# A nanobody against a Streptomyces VOC domain protein

Let's start with an arginine. It sits on a strand of our target, a VOC domain-containing protein from Streptomyces, and brings a positive charge to a site rich in greasy side chains. Our binder is a nanobody, numbered straight along its chain rather than by an antibody scheme. Every structure and binding change here is a computer prediction, not an observation.

Here is the target: MSNPATHGEIHAKDADALQRFYTAAFGWEVQDVVDGAYHVLADPDADRGILHVGVGRAPQDRAGHLTFYVEVDDPAAVLEQIERLGGRTVRPPARMGTGPTLALFEDPEGHVIGLVERH

Here is the starting nanobody: QVQLQESGGGLVQPGGSLRLSCAASGRIYNIIAMSWFRQAPGKEREFVAVALGPGGLTFYADSVQGRFTVSRDDAKNTVYLQMNSLKPEDTAVYYCAIEQLTEELEVREYWGQGTQVTVSS

Predicted complex (target, then binder):
Amino acid sequence: MSNPATHGEIHAKDADALQRFYTAAFGWEVQDVVDGAYHVLADPDADRGILHVGVGRAPQDRAGHLTFYVEVDDPAAVLEQIERLGGRTVRPPARMGTGPTLALFEDPEGHVIGLVERH
Amino acid sequence: QVQLQESGGGLVQPGGSLRLSCAASGRIYNIIAMSWFRQAPGKEREFVAVALGPGGLTFYADSVQGRFTVSRDDAKNTVYLQMNSLKPEDTAVYYCAIEQLTEELEVREYWGQGTQVTVSS
Repeated sequence: MSNPATHGEIHAKDADALQRFYTAAFGWEVQDVVDGAYHVLADPDADRGILHVGVGRAPQDRAGHLTFYVEVDDPAAVLEQIERLGGRTVRPPARMGTGPTLALFEDPEGHVIGLVERH
Repeated sequence: QVQLQESGGGLVQPGGSLRLSCAASGRIYNIIAMSWFRQAPGKEREFVAVALGPGGLTFYADSVQGRFTVSRDDAKNTVYLQMNSLKPEDTAVYYCAIEQLTEELEVREYWGQGTQVTVSS
């Protein structure tokens, strides 16, 4: 069994504001700030996964383009918090038969992020 | 306006292997999931496996965990299902499905026509 790193990268117009969105939405913590431009966020409880949030540049991703998935215990609860924080639900939680439950949201800058329910 | 073409089905003995392929073509914008389902005669269609994109996460039905492997070739918009240690209960029509997010931020689901897998002595 390997120890794979799970990571994503977002380039933000306002990286301070956007990293606060992600830390508030997911409980992640800033692990490092590189060159004053990139915040490195990690889930302190999961011991895996790193999200890099870029600072001060227009997003390089196209609006509406899915960037990565985050595993969460309760996608519906996370979506409620996301909407309070300025995000928007794109796809409500929906289960794939007996498979995983998926959802999509847009962050305040228009990046599309997926949620997948943890078993 | 999205077409899915499955291939690789056939007749195989118990314990054998098959590899299914499914290529997506047409107006493809932002694929959010590529998945396999199956349906045996007289039964409901059931989930088999999914490869989420991007990020490479995969999920499997309990009945195939450890025997089947789903993978993607994103350059070809193709999903594969490697099926090992096949059992008679794996006999079914296997369907490929994709979900994509359109430019209008709407989720659309597309299905292939299916490919028959028969596991028989």

That arginine is the target's Arg91. A script chooses the swaps, and we compare each mutant with the best so far, the working design.

## Aliphatic side chains in CDR3 and CDR1

We begin with the binder's leucine 105 to valine. This CDR3 leucine only grazes the target's Gly64, Val90 and Glu106. In this mutant, the predicted interaction with the target is strengthened. Valine settles against those same residues, suggesting that a shorter, branched side chain fits more snugly. This becomes the working design.

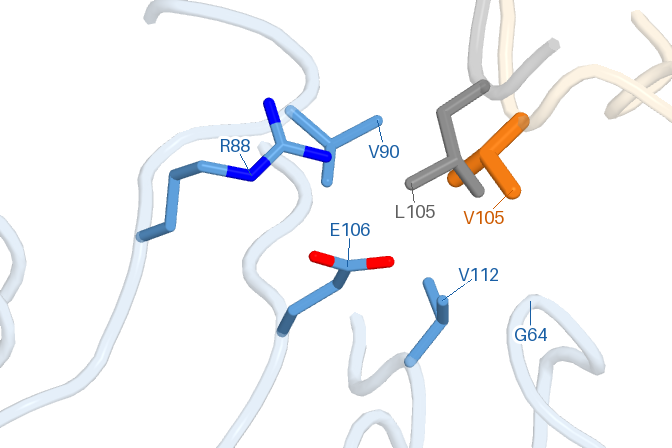
Leucine 105 to valine, old side chain gray and new orange, with the target's Gly64, Val90 and Glu106 in blue. The close-ups each come from a single predicted structure, whose polar contacts are dashed; the discussion ignores those that don't recur across predictions.

Next, isoleucine 32 to valine, in CDR1. The isoleucine rests on the target's Leu66 and Leu104, and its backbone hydrogen-bonds to the target's Tyr69. In the modelled complex, this mutant binds more favorably than the working design. The contacts are unchanged, so they don't explain the gain. We carry Val32 forward.

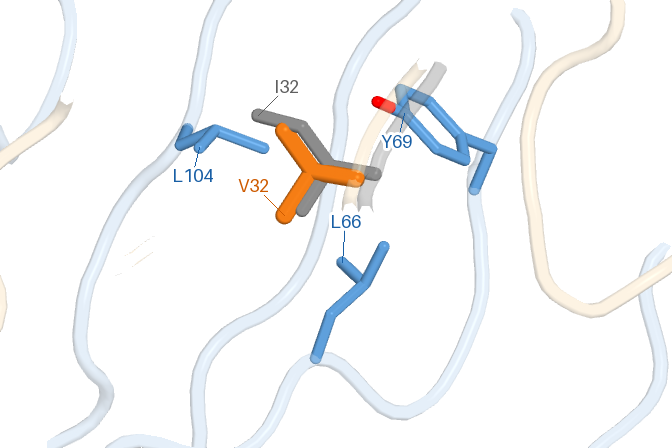
Isoleucine 32 to valine, beside the target's Leu66, Tyr69 and Leu104.

## Around the target's Arg91 and His65

Now two swaps together: tyrosine 29 to aspartate and glutamate 99 to lysine. The tyrosine, in CDR1, brushes the target's His65, while the glutamate, in CDR3, forms a salt bridge with the target's Arg91. The predicted interface is plausibly far less stable. No reliable pose emerges. Lysine facing arginine could be repulsive, but the aspartate may share the blame. We keep neither.

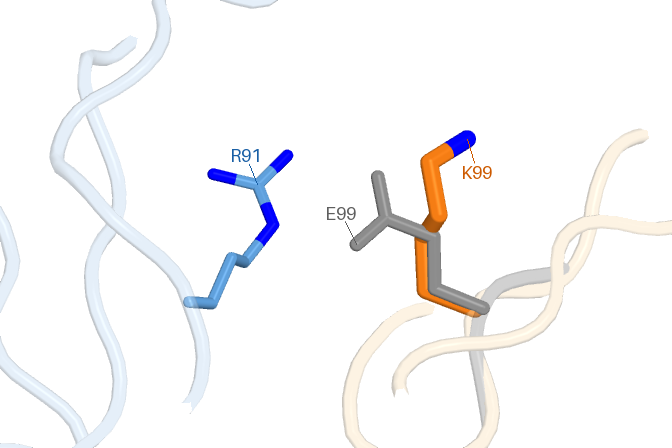
Glutamate 99 to lysine, superimposed on the earlier design's pose, near the target's Arg91.

What about glutamate 99 to tryptophan, on its own? Again we are replacing the salt-bridge partner of the target's Arg91. The computed verdict on binding is about steady. Tryptophan lies against the target's Arg91 and Leu102, and the binder's Asn30 gains a hydrogen bond to the target's His65. These contacts may offset the lost charge pair. With no clear gain, Glu99 stays.

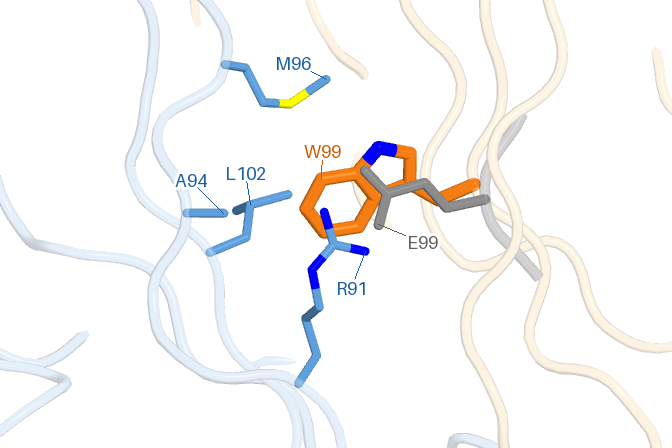
Glutamate 99 to tryptophan, with the target's Arg91, Met96 and Leu102.

Over in CDR1, take asparagine 30 to phenylalanine. The asparagine hydrogen-bonds to the backbone of the target's Gly64 and leans on its His65 and Leu66. Here the predicted interaction is greatly weakened. The ring still meets His65 and Leu66, but it cannot make that hydrogen bond. This target loop seems to prefer a polar partner, and Asn30 stays.

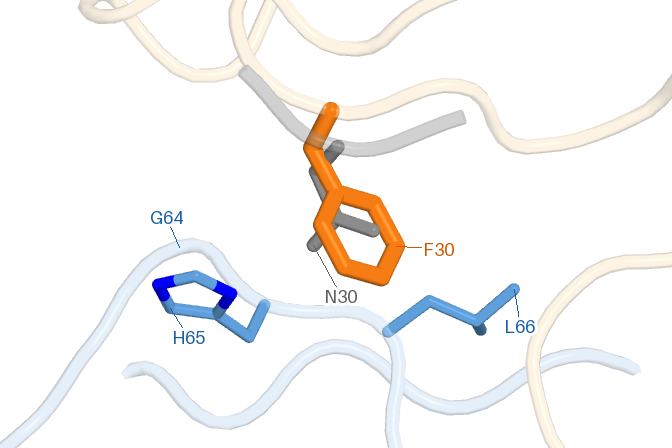
Asparagine 30 to phenylalanine, by the target's Gly64, His65 and Leu66.

Back in CDR3, we have leucine 101 to glutamine. The leucine nestles against the target's Leu104 and Val112. In the modelled complex, this mutant binds far less favorably than the working design. It has no trustworthy pose to inspect, but an amide among hydrocarbon side chains would probably give up water without finding new hydrogen bonds. We keep leucine.

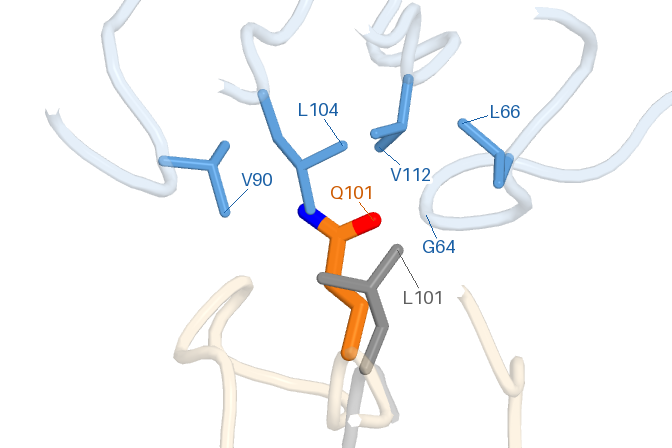
Leucine 101 to glutamine, overlaid on the earlier design's pose, among the target's Leu66, Leu104 and Val112.

## CDR2 and the surface from Tyr69 to Met96 of the target

Consider glycine 53 to alanine. The glycine makes only glancing contact with the target's Leu66 and Tyr69. The predicted interface is plausibly about as stable as before. Alanine touches them just as lightly, so there seems to be room for a methyl group but little reward. The working design is unchanged.

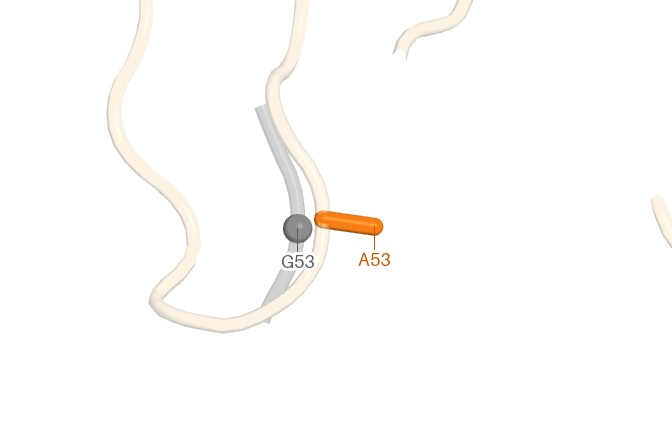
Glycine 53 to alanine, with no target residue near enough to draw.

Next door is leucine 52 to tyrosine. This leucine sits against the target's Tyr69, Leu102 and Val116. The computed verdict on binding is much worse. Tyrosine loses Val116, and although the binder's Leu57 picks up the target's Tyr69, its Pro54 comes away from the target's Leu66 and Thr67. The bulky ring probably displaces CDR2, and we set it aside.

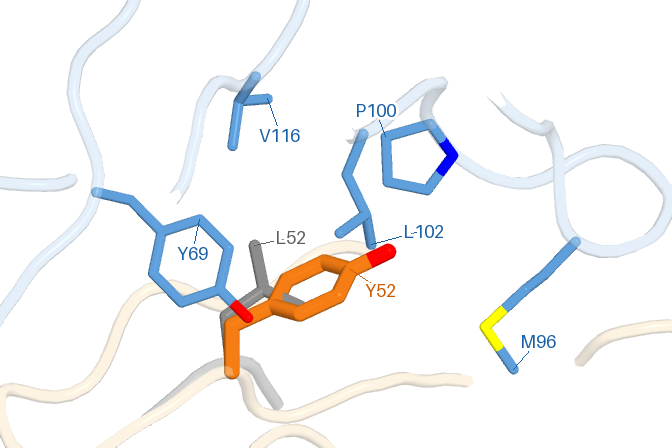
Leucine 52 to tyrosine, facing the target's Tyr69, Leu102 and Val116.

Now go smaller, with leucine 52 to valine, at that same meeting of the target's Tyr69, Leu102 and Val116. The predicted interaction is weakened. Val116 is lost again, as is the contact between the binder's Pro54 and the target's Leu66. Valine is presumably too short to span the patch, so Leu52 remains.

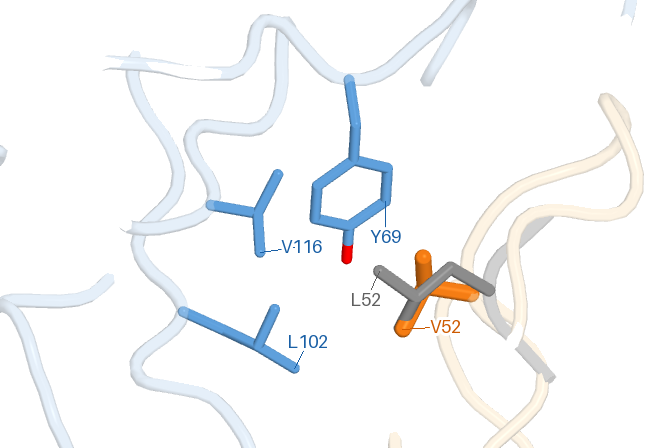
Leucine 52 to valine, with the target's Tyr69, Leu102 and Val116.

Then comes valine 50 to arginine. The valine lies against the target's Met96 and Pro100. In the modelled complex, this mutant binds far less favorably than the working design. Yet arginine keeps those contacts and hydrogen-bonds to the Met96 backbone, while the binder's Phe47 and Glu109 gain the target's Thr98 and Met96, respectively. The contacts don't explain the loss; burying a charge on a nonpolar patch might. Val50 stays.

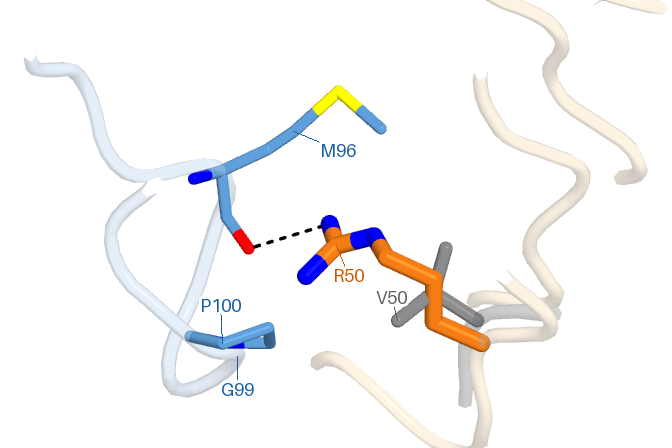
Valine 50 to arginine, beside the target's Met96, Gly99 and Pro100.

## Across the binding loops

Take serine 35 to arginine together with valine 105 to tryptophan. The serine, in CDR1, skims the target's Met96, and the valine sits against its Gly64, Val90 and Glu106. The predicted interface is plausibly far less stable. The mutant finds no convincing pose. Both replacements are much larger, so either could crowd the interface, and neither is kept.

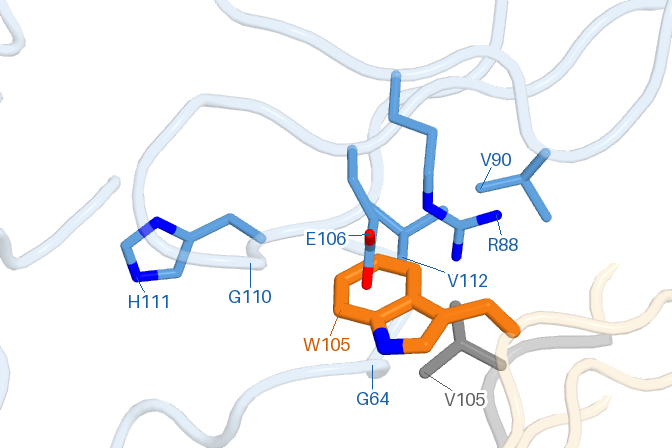
Valine 105 to tryptophan, placed on the earlier design's pose, near the target's Gly64, Val90 and Glu106.

Here we pair alanine 33 to tyrosine with phenylalanine 59 to alanine. The alanine, in CDR1, just reaches the target's Leu102; the phenylalanine, in CDR2, covers its Pro100 and Val116. The computed verdict on binding is worse. Tyr33 meets the target's Met96 and Leu102, but Ala59 retains only Pro100. The binder's Leu57 also gains the target's Glu71, while its Pro54 loses the target's Thr67. Uncovering Val116 may be costly, though we can't separate the swaps. We drop both.

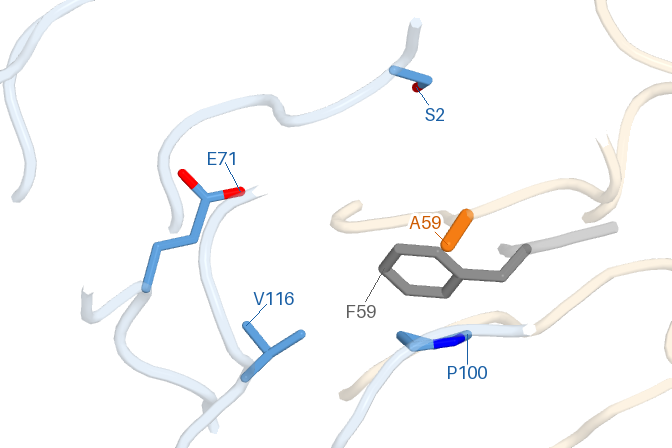
Phenylalanine 59 to alanine, with the target's Glu71, Pro100 and Val116.

Now proline 54 to glycine, with valine 105 to leucine. The proline, in CDR2, rests on the target's Leu66 and Thr67, and the valine on its Gly64, Val90 and Glu106. The predicted interaction is roughly preserved. Both new residues touch the target only lightly, so the contacts don't explain the tie, particularly as valine beat leucine earlier. The working design stands.

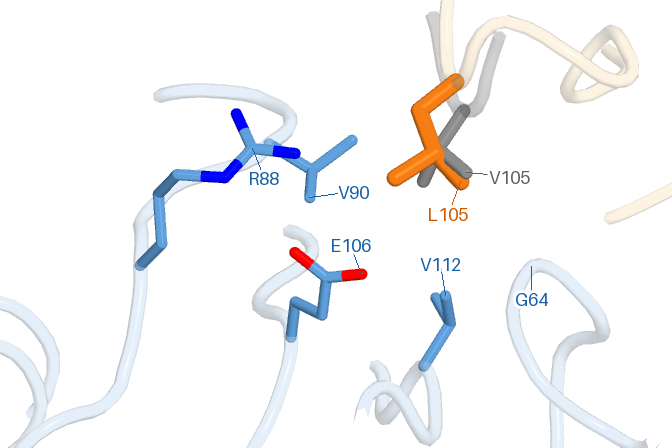
Valine 105 to leucine, near the target's Gly64, Arg88, Val90, Glu106 and Val112.

## The target's His65 loop and its neighbors

We return to CDR1 for tyrosine 29 to phenylalanine and asparagine 30 to aspartate. The tyrosine grazes the target's His65; the asparagine bonds to the target's Gly64 backbone and touches its His65 and Leu66. In the modelled complex, this mutant binds more favorably than the working design.

Phe29 now sits firmly against His65, and Asp30 hydrogen-bonds to both His65 and the Leu66 backbone. Elsewhere, the binder's Pro54 gains the target's Phe68 and Tyr69, and its Glu99 nestles against the target's Arg91, while its Leu101 and Val105 lose the target's Leu104 and Gly64, respectively. A ring and a carboxylate plausibly suit a histidine well, but neither swap can claim the credit alone. Both join the working design.

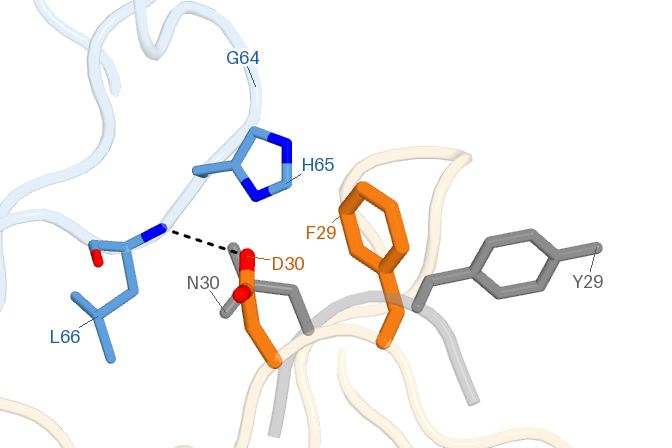
Tyrosine 29 to phenylalanine and asparagine 30 to aspartate, by the target's Gly64, His65 and Leu66.

From there, try aspartate 30 to glycine with glycine 53 to proline. The aspartate holds the target's His65 and Leu66 backbone, while the glycine brushes its Tyr69. The predicted interface is plausibly less stable. Gly30 makes no lasting contact, and the binder's Phe29 slips off His65. Pro53 meets the target's Leu66, but the binder's Pro54 loses Leu66 and Tyr69. Missing hydrogen bonds or a constrained CDR2 could each be responsible. We keep neither swap.

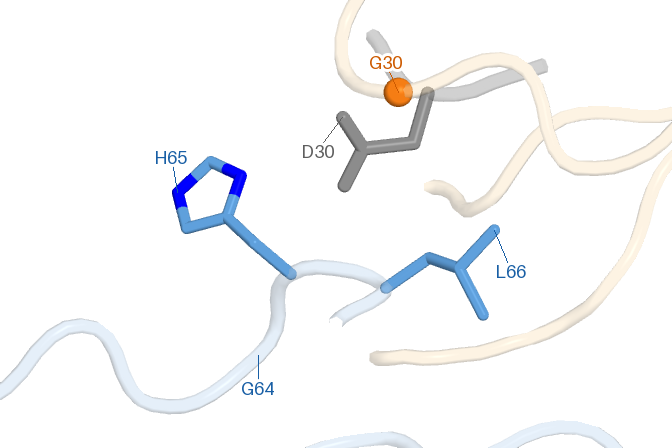
Aspartate 30 to glycine, with the target's Gly64, His65 and Leu66.

In CDR2, we try leucine 52 to methionine. The leucine still spans the target's Tyr69, Leu102 and Val116. The computed verdict on binding is worse. Methionine misses Val116, just as tyrosine and valine did, and the binder's Pro54 loses the target's Phe68. Being hydrophobic is apparently not enough; leucine's shape seems to matter, and it stays.

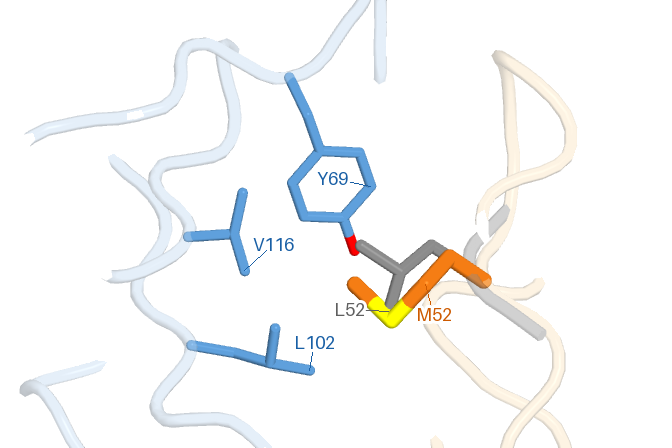
Leucine 52 to methionine, facing the target's Tyr69, Leu102 and Val116.

Now valine 32 to isoleucine, with proline 54 to glycine. The valine touches the target's Leu66 and Leu104 and bonds through its backbone to the target's Tyr69; the proline lies along the target from Leu66 to Tyr69. The predicted interaction is weakened. Isoleucine keeps valine's contacts, but glycine only skims the target. The binder's Leu52, Glu99 and Leu101 also lose close contact with the target's Val116, Arg91 and Leu66, respectively. Isoleucine already trailed valine, and glycine was in a mutant that tied, so we can't pin this on glycine. Neither is kept.

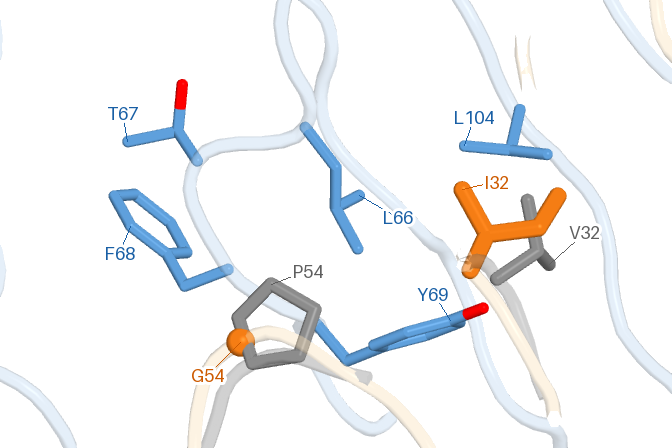
Valine 32 to isoleucine and proline 54 to glycine, with the target's Leu66, Thr67, Phe68, Tyr69 and Leu104.

## The whole interface

Our best design carries Phe29, Asp30, Val32 and Val105. Its predicted binding is far better than the starting nanobody's, although the modelled interface is only moderately certain.

Here is its sequence: QVQLQESGGGLVQPGGSLRLSCAASGRIFDIVAMSWFRQAPGKEREFVAVALGPGGLTFYADSVQGRFTVSRDDAKNTVYLQMNSLKPEDTAVYYCAIEQLTEEVEVREYWGQGTQVTVSS

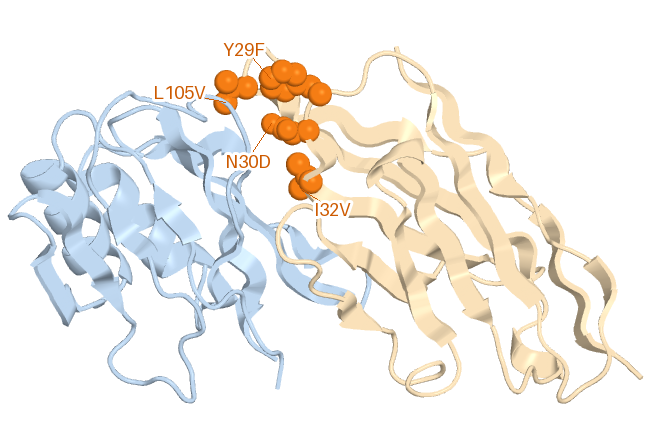
The final complex, target in pale blue and binder in pale orange, with side chains that differ from the start as orange spheres.

So what does this target want? At its His65 loop, the predictions favor an aromatic ring at binder position 29 paired with a small hydrogen-bonding residue at 30, best as Phe29 with Asp30. They favor compact valines at 32, against the target's Leu66 and Leu104, and at 105, against its Val90.

On the nonpolar surface, they favor the binder's Leu52 reaching the target's Val116, and its Leu101 beside the target's Val112. The binder's Val50 and Phe59, with framework residues Phe37 and Phe47, cover the target's Met96 and Pro100 region, while its Pro54 lines the stretch from Leu66 to Tyr69. The evidence for Phe59 and Pro54 comes only from paired swaps, and the framework pair is untested. Opposite the target's Arg91, binder position 99 does about equally well with glutamate or tryptophan.

The predictions argue against arginine at binder position 50, glutamine at 101, phenylalanine at 30, and tyrosine, valine or methionine at 52. Less certainly, they discourage lysine at 99 and bulky residues at 35 and 105. Above all, they favor side chains that fit closely, with polar groups placed where the target can answer them.